# Substitutions in an antibody Fv against a cupin domain-containing protein

The target was a cupin domain-containing protein from Spirochaetales.

Target sequence, possibly a single domain of the protein: MSMNYFFDKDIEAFDLSDKSKRKTIAHGKNLTTCHLYFEAGGIGEPHKHPQTQVTIVLSGRFEFTLNGDTVLLSSGDSVYIPGNAEHSLVCLEKGELIDVFTPEREDLI

Starting Fv, numbered sequentially along each chain: VH: EVKLVESGGGLVQPGGSLRLSCATSGFYIPAFLMAWVRQPPGKALEWLAFIKDKLKGDTTDYSASVKGRFTISRDNSQSILYLQMNTLRAEDSATYYCARMLSPDSSSSYWGQGTLVTVSA VL: QVLMTQTPLSLPVSLGDQASISCRSSQSLLDSYGESDLEWYLQKPGQSPKLLIYKGSWRASGVPDRFSGSGSGTDFTLKISRVEAEDLGVYYCFQTYKSPYTFGGGTKLEIK

The predicted pose of the binder on its target:
């Protein structure tokens, strides 16, 4: 049984590109949380998944596209992404995001 | 722009060896499931091998037709995927494609244009 | 060892027709999320394959909505609501449920 505490210093980042990386942080059967780190110019490629997602911008500036609609997001902004909705992003200024998924994203653990 | 370009195909005798290369650009190769797929002239596609992303430990998997003879590998620093083909047979003659497969982070696949391998005496 | 059977082998159509292509697997492709590990690809003449549908019914990025996938478990259908000239070529289903992973034999969509 995993403990319920996930300490950042113990989690190794998975490089998504030379300008982006992900840590899978607190997670369980019904929920997965990820911490994303982007350099300016980093890209989240278009994709979709059955899980509902919330993205919260911790810092930086992002062009975020959801179902073809693009908006600018900055610190404190968030996005509700329904299951199966295609989404993508471009990082304009170095920043960080939190992604939360329900149910779990087993493919990210 | 995501790009994949195969090279290293050609004419080889039965029992010979050949190494195919797949030069990639526009993406970070350790983050993706990569594949080799072949197609004999006028025939259906045949999956040959996967190499999984780094989160899945770079583990490999092979079709029964090539297991023990072919080896998929990649050089992450040069962004090159390889297929080492040993003990080649006439039935290995085909166009060989490399591909970046569907992943948790992308809802697309990308394929090279293919390189032709001909095994004949 | 999962056998993938596509029918028909050849499907002659007129432009603007609806087309329907079948793929059947020898065993269930359902994953732990209740989705099927089944992809559809189109290979146009002289080109590399291109992903159209994944998980049985999800359109890949950039794929027109005239393409739809349906079915679950063992029986899958790809439909094209109005065939255009750019849709001609060979369609393949591909299972990623169990190694060795396997393509269907292909269905050639061609003009009558």
């Amino acid at each position: 049984m995993s403990m319920n505490y996930f300490f950042d210093k113990d989690i190794e980042a998975f490089d998504l590109s030379d300008k982006s990386k992900r840590k899978t942080i607190a997670h369980g059967k019904n929920l997965t949380t990820c911490h994303l780190y982007f350099e300016a110019g980093g890209i989240g490629e278009p994709h979709k998944h059955p899980q509902t997602q919330v993205t919260i911008v911790l810092s930086g500036r992002f062009e975020f596209t959801l179902n073809g609609d693009t908006v600018l997001l900055s610190s404190g902004d968030s996005v509700y992404i329904p299951g199966n909705a295609e989404h993508s992003l471009v990082c304009l200024e170095k920043g960080e995001l939190i992604d939360v998924f329900t149910p779990e994203r087993e493919d990210l653990i | 722009e995501v790009k994949l370009v195969e090279s290293g195909g050609g004419l080889v005798q039965p029992g010979g060896s050949l190494r195919l290369s797949c030069a990639t650009s526009g993406f970070y190769i350790p983050a993706f499931l990569m594949a080799w797929v072949r197609q004999p002239p006028g025939k259906a596609l045949e999956w040959l091998a996967f190499i999984k992303d780094k989160l899945k430990g770079d583990t490999t998997d092979y079709s029964a037709s090539v297991k023990g003879r072919f080896t998929i590998s990649r050089d992450n620093s040069q962004s090159i995927l390889y297929l080492q083909m040993n003990t080649l047979r006439a039935e290995d003659s085909a166009t060989y494609y490399c591909a970046r497969m569907l992943s948790p982070d992308s809802s697309s696949s990308y394929w090279g244009q293919g390189t032709l391998v001909t095994v004949s005496a | 060892q999962v056998l993938m059977t596509q029918t028909p082998l050849s499907l002659p159509v007129s432009l603007g027709d609806q087309a329907s292509i079948s793929c059947r697997s020898s065993q269930s492709l359902l994953d732990s999320y209740g989705e099927s590990d089944l992809e559809w690809y189109l290979q146009k003449p002289g080109q590399s394959p291109k992903l159209l549908i994944y998980k049985g019914s999800w359109r890949a990025s950039g794929v027109p909505d005239r393409f739809s996938g349906s079915g679950s478990g063992t029986d899958f259908t790809l439909k094209i609501s109005r065939v255009e000239a750019e849709d001609l070529g060979v369609y393949y289903c591909f299972q990623t449920y169990k190694s060795p992973y396997t393509f269907g034999g292909g269905t050639k969509l061609e003009i009558k």

All structures and changes in binding described here were computed, not measured.

Mutant 1. The substitution was S to N at VH position 107, in CDR-H3, where the serine lay against target H47 and hydrogen-bonded to the backbone of target K48. Predicted binding strength seemed about level with the reference, the best design so far, which remained the starting Fv. N107 made the same contacts, while VL W58 reached target H49 and VL R59 lost its backbone hydrogen bond to target K48. Another small polar residue could apparently do the serine's job.

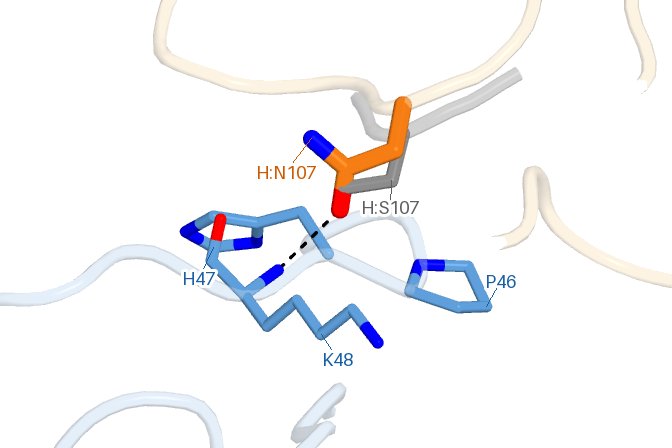
S to N at VH position 107, with the old side chain in gray, the new one in orange, and target P46, H47 and K48 in blue. Here and below, any dashes link polar atoms that lie close in one sampled model; the text goes by what most predictions agree on, which may be fewer bonds.

Mutant 2. Two CDR-H3 substitutions were combined, P to M at VH position 104 and D to N at VH position 105. P104 had rested on target D107 and L108, with a backbone hydrogen bond to target R105, and D105 had formed a salt bridge with target R22. The pair was predicted to give a worse binder and was dropped. M104 kept only the backbone bond, and N105 merely grazed target L16, R22, E45 and H47. The lost packing, the lost charge pairing or both could have been responsible.

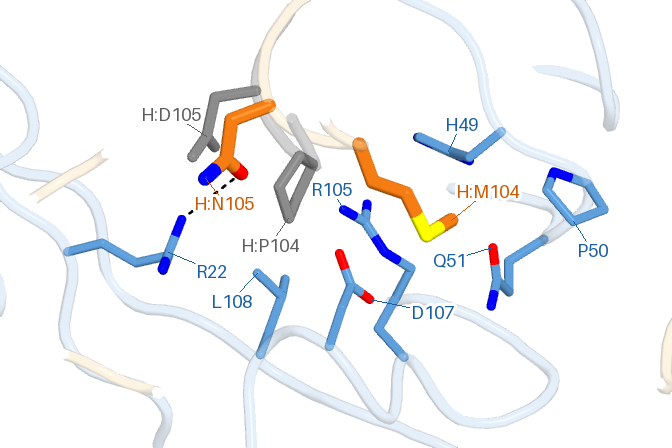
P to M at VH position 104 and D to N at VH position 105, with target residues including R22, R105, D107 and L108.

Mutant 3. D to L at VH position 105 replaced the aspartate that paired with target R22. The predicted outcome was a loss of affinity, so the reference stood. The leucine settled against target L16, but the salt bridge disappeared, as did the backbone hydrogen bond from VH P104 to target R105. A hydrophobic contact was probably a poor exchange for a negative charge beside an arginine.

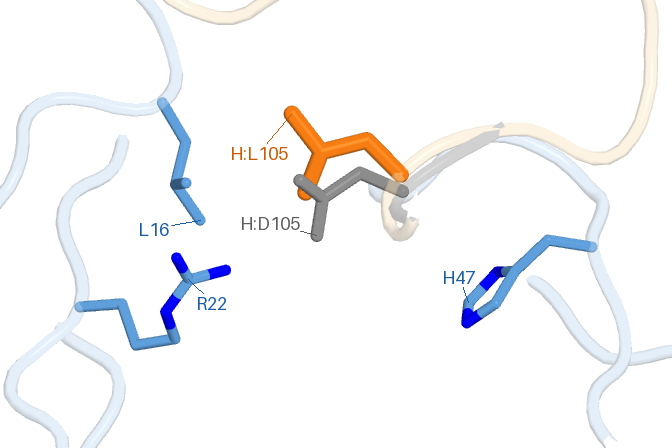
D to L at VH position 105, with target L16, R22 and H47.

Mutant 4. A to R at VH position 31 changed a CDR-H1 residue that sat against target F14 and L16. It left the Fv a far weaker binder in the prediction and was not kept. The arginine still touched target L16 and hydrogen-bonded to its backbone, but lost F14. Elsewhere, VH K54 met target F14 and VL W58 met target H49. Despite these additions, the hydrophobic patch seemed to suit a methyl group much better than a long, charged side chain.

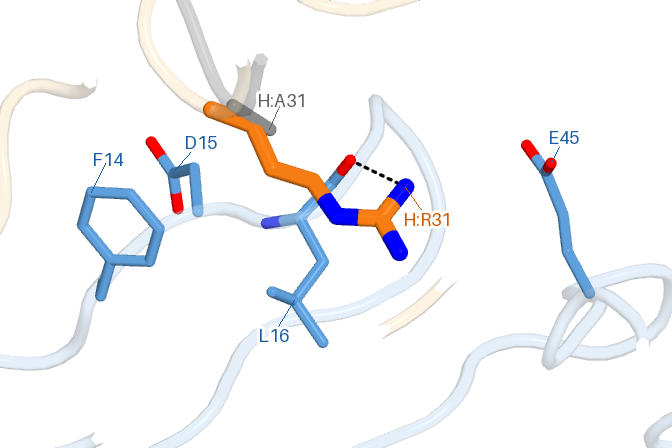
A to R at VH position 31, with target F14, D15, L16 and E45.

Mutant 5. F to P at VH position 32, in CDR-H1, came with L to I at VH position 55, in CDR-H2. F32 had only brushed target E45, whereas L55 had leaned on target F14. Per the model, the pair greatly impaired recognition of the target, and it was discarded. The complex could not be modelled reliably, so there were no new contacts to inspect. Proline may have distorted its loop, or the β-branched isoleucine may have fitted poorly, but neither was tested alone.

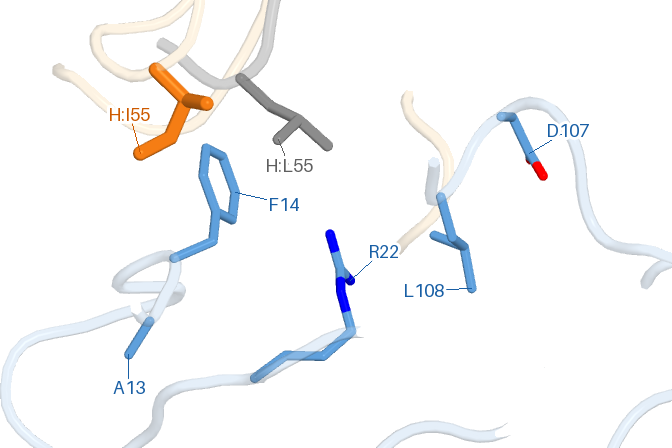
L to I at VH position 55, with target A13, F14, R22, D107 and L108.

Mutant 6. S to H at VH position 107 replaced the serine that contacted target H47 and the backbone of target K48. Predicted engagement of the target waned sharply, and the serine stayed. No dependable bound structure emerged. Since asparagine had been tolerated here, the bulkier imidazole ring may have lacked room so close to the target's backbone.

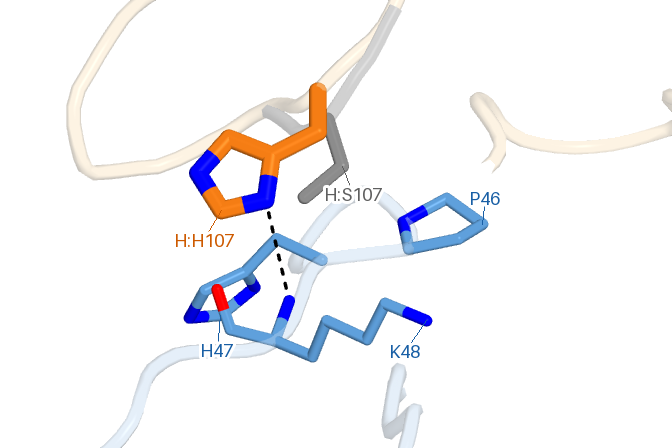
S to H at VH position 107, with target P46, H47 and K48.

Mutant 7. L to F at VH position 55 exchanged the leucine lying against target F14 for an aromatic residue. Computed binding strength seemed lower than for the reference, which was retained. F55 still met target F14. In addition, VH Y28 gained a main-chain hydrogen bond with target L16, VH D105 touched that same leucine, and VL S61 reached target P46. These contacts did not explain the decline, although the rigid ring may have fitted less well than leucine.

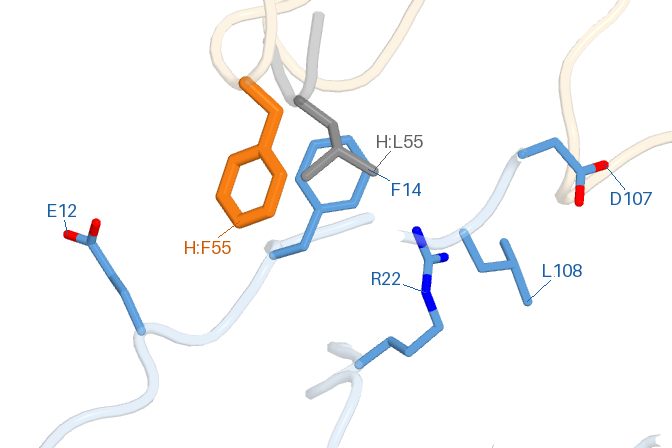
L to F at VH position 55, with target E12, F14, R22, D107 and L108.

Mutant 8. D to Q at VH position 105 was paired with S to L at VH position 106. The aspartate had bridged to target R22, and the serine had nestled against target E45 and hydrogen-bonded to it. This mutant was predicted to be a much worse binder and was set aside. Its placement on the target was too uncertain to interpret. Glutamine lacks the charge and leucine lacks the hydroxyl, so both polar interactions were plausibly lost, though their shares could not be separated.

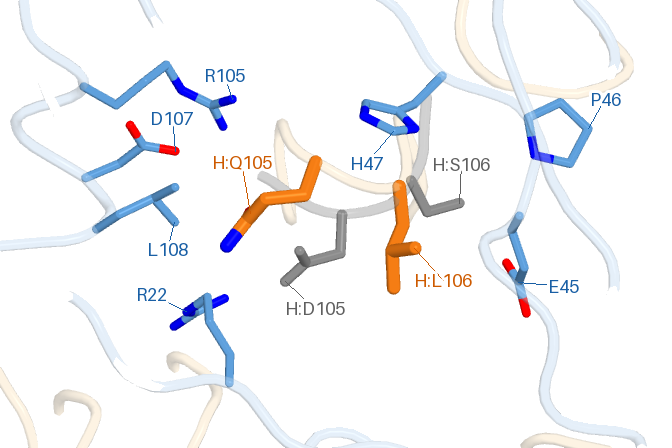
D to Q at VH position 105 and S to L at VH position 106, with target residues including R22, E45, H47 and R105.

Mutant 9. S to G at VH position 106 removed the side chain of the residue hydrogen-bonded to target E45. The predicted outcome was a large loss of affinity, and the reference was unchanged. No trustworthy binding arrangement was found. Losing the hydroxyl probably cost the bond to the glutamate, and glycine may also have loosened CDR-H3.

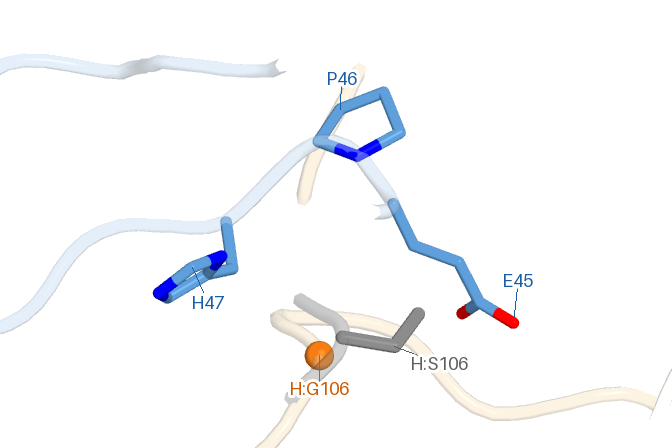
S to G at VH position 106, with target E45, P46 and H47.

Mutant 10. E to L at VL position 35 altered a CDR-L1 residue that had only skimmed target P50. It left the Fv a stronger predicted binder, and this mutant became the reference. The leucine packed against target P50. Nearby, VL Y33 moved from target E106 to P50 and Q51, hydrogen-bonding to the latter, while VL R59 lost its backbone bond to target K48. A nonpolar side chain likely suited the proline ring better than a carboxylate did, and the tyrosine's new contacts may have helped.

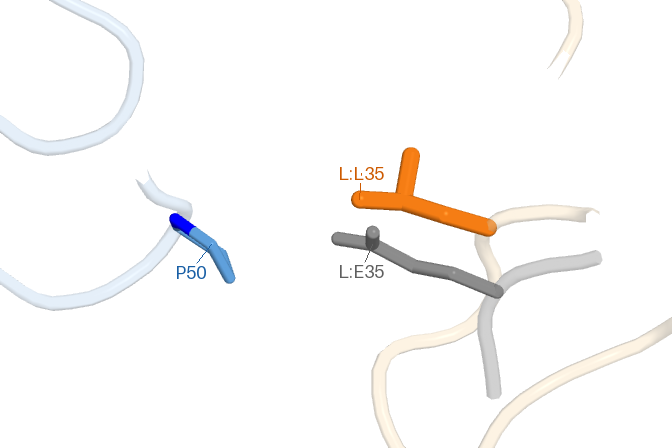
E to L at VL position 35, with target P50.

Mutant 11. W to Q at VL position 58 replaced a CDR-L2 tryptophan that, in the new reference, covered target K48, H49, P50 and N84. Per the model, this probably impaired recognition, and the tryptophan was kept. Glutamine held on to target K48 alone, which VL Y54 now also touched. The broad indole ring apparently spanned this loop surface in a way that a slim polar side chain could not.

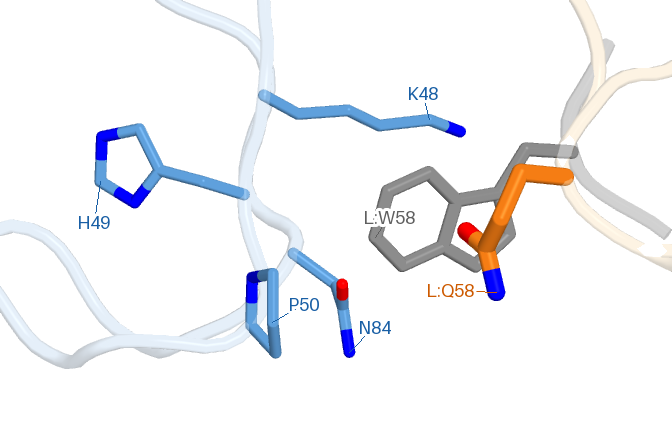
W to Q at VL position 58, with target K48, H49, P50 and N84.

Mutant 12. Y to K at VH position 28, in CDR-H1, accompanied L to P at VH position 102, in CDR-H3. The tyrosine had lain along target D15, L16 and S17, while the leucine had no lasting contact with the target. Modelled engagement intensified, and both substitutions passed into the reference. K28 preserved the tyrosine's contacts, adding packing and a salt bridge with target D18 and a main-chain hydrogen bond with target L16. P102 made no steady contact either. VH D105 gained a salt bridge with target R105 but came near the like-charged target D107. VH D53 left target F14, and VH P104 lost its hold on target R105 and D107. The lysine's charge pairing was a plausible source of the gain, but the proline may have reshaped CDR-H3, so neither could be credited alone.

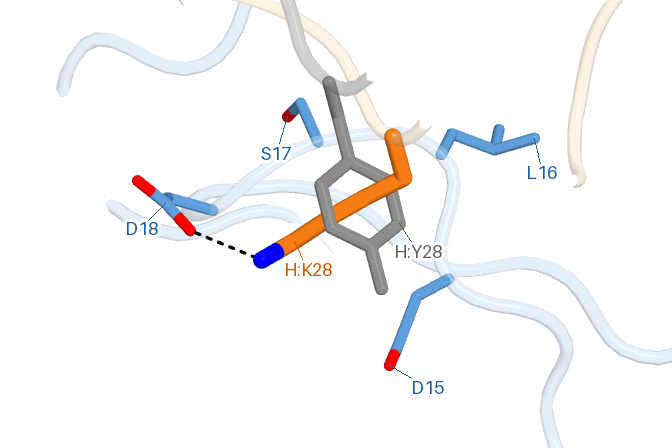
Y to K at VH position 28, with target D15, L16, S17 and D18.

Mutant 13. G to S at VH position 26 added a side chain to a CDR-H1 residue in marginal contact with target S17. Predicted binding strength seemed much the same as for the reference, which stayed in place. The serine likewise only grazed target S17, suggesting that it lay too far out on the rim to matter.

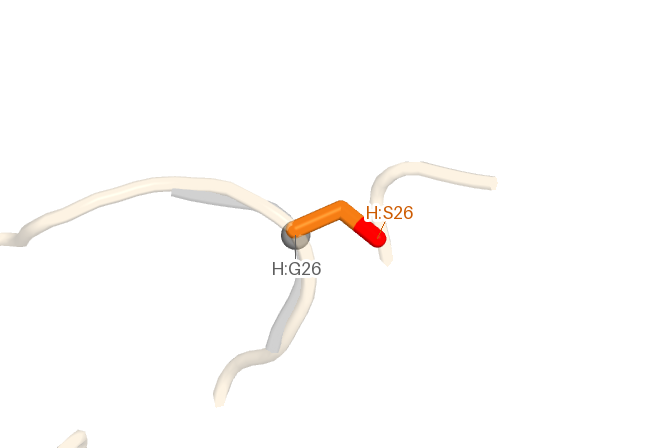
G to S at VH position 26, with no target residue drawn.

Mutant 14. S to N at VH position 106 put an amide in place of the serine that hydrogen-bonded to target E45. The prediction was a far worse binder, and the substitution was not adopted. Asparagine still bonded to target E45 and also pressed against it, so the contacts alone did not account for the result. Taken with the glycine mutant, this suggested that the site needed both serine's hydroxyl and its small size.

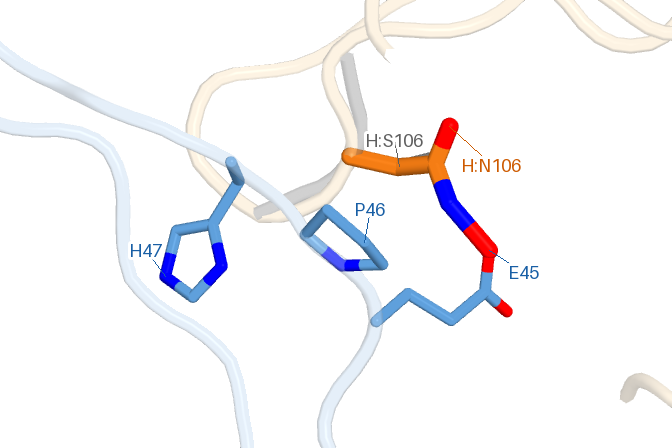
S to N at VH position 106, with target E45, P46 and H47.

Mutant 15. G to D at VH position 26 introduced a negative charge where glycine had lightly touched target S17. The predicted outcome was essentially no change in affinity, and glycine was retained. The aspartate formed no persistent contact with the target, again consistent with a tolerant, peripheral position.

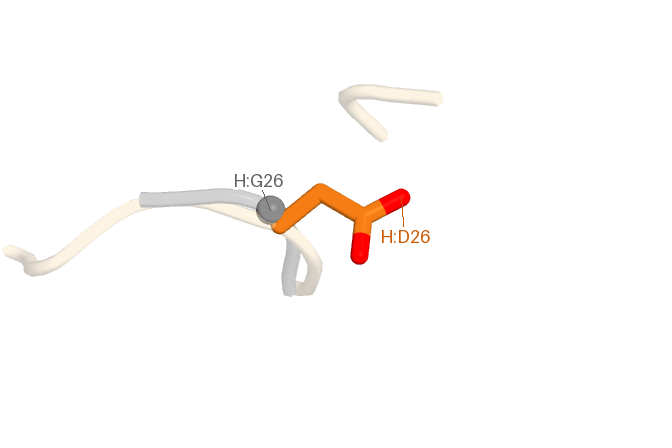
G to D at VH position 26, with no target residue drawn.

The best design overall was mutant 12, which carried E to L at VL position 35, Y to K at VH position 28 and L to P at VH position 102. It was predicted to bind far better than the starting Fv, and its interface was modelled with confidence.

Final sequence: VH: EVKLVESGGGLVQPGGSLRLSCATSGFKIPAFLMAWVRQPPGKALEWLAFIKDKLKGDTTDYSASVKGRFTISRDNSQSILYLQMNTLRAEDSATYYCARMPSPDSSSSYWGQGTLVTVSA VL: QVLMTQTPLSLPVSLGDQASISCRSSQSLLDSYGLSDLEWYLQKPGQSPKLLIYKGSWRASGVPDRFSGSGSGTDFTLKISRVEAEDLGVYYCFQTYKSPYTFGGGTKLEIK

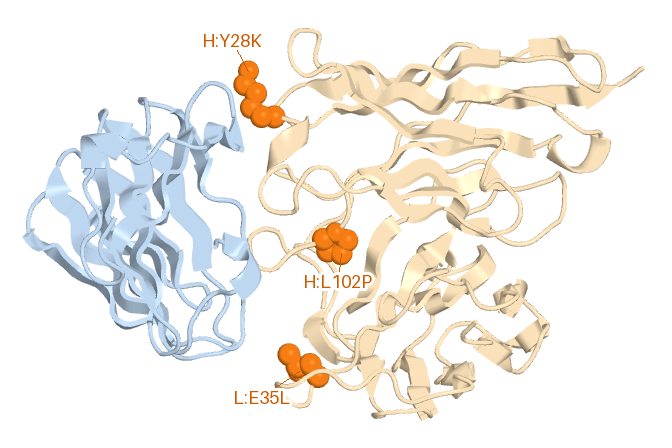
The whole final complex, with the target in pale blue, the Fv in pale orange and the side chains that differ from the start as orange spheres.

The predictions favored a closely matched polar CDR-H3, with an acid at VH 105 for target R22 and R105, and serine at VH 106 for target E45, which also paired with the unvaried VH R100. VH 107 suited a small polar residue. Around target F14 and L16, the preference was for alanine at VH 31 and leucine at VH 55. Lysine at VH 28, reaching target D18, was favored in combination with proline at VH 102. Along the target loop from K48 to Q51, the predictions favored a broad aromatic at VL 58 and leucine over glutamate at VL 35, although in the final model it was VL Y33 that held target P50 and Q51. VH 26 tolerated both replacements tried. The changes to avoid were removing the charge at VH 105, shrinking or enlarging VH S106, trimming VL W58, and placing bulky side chains at VH 31, 55 or 107, even where they added contacts.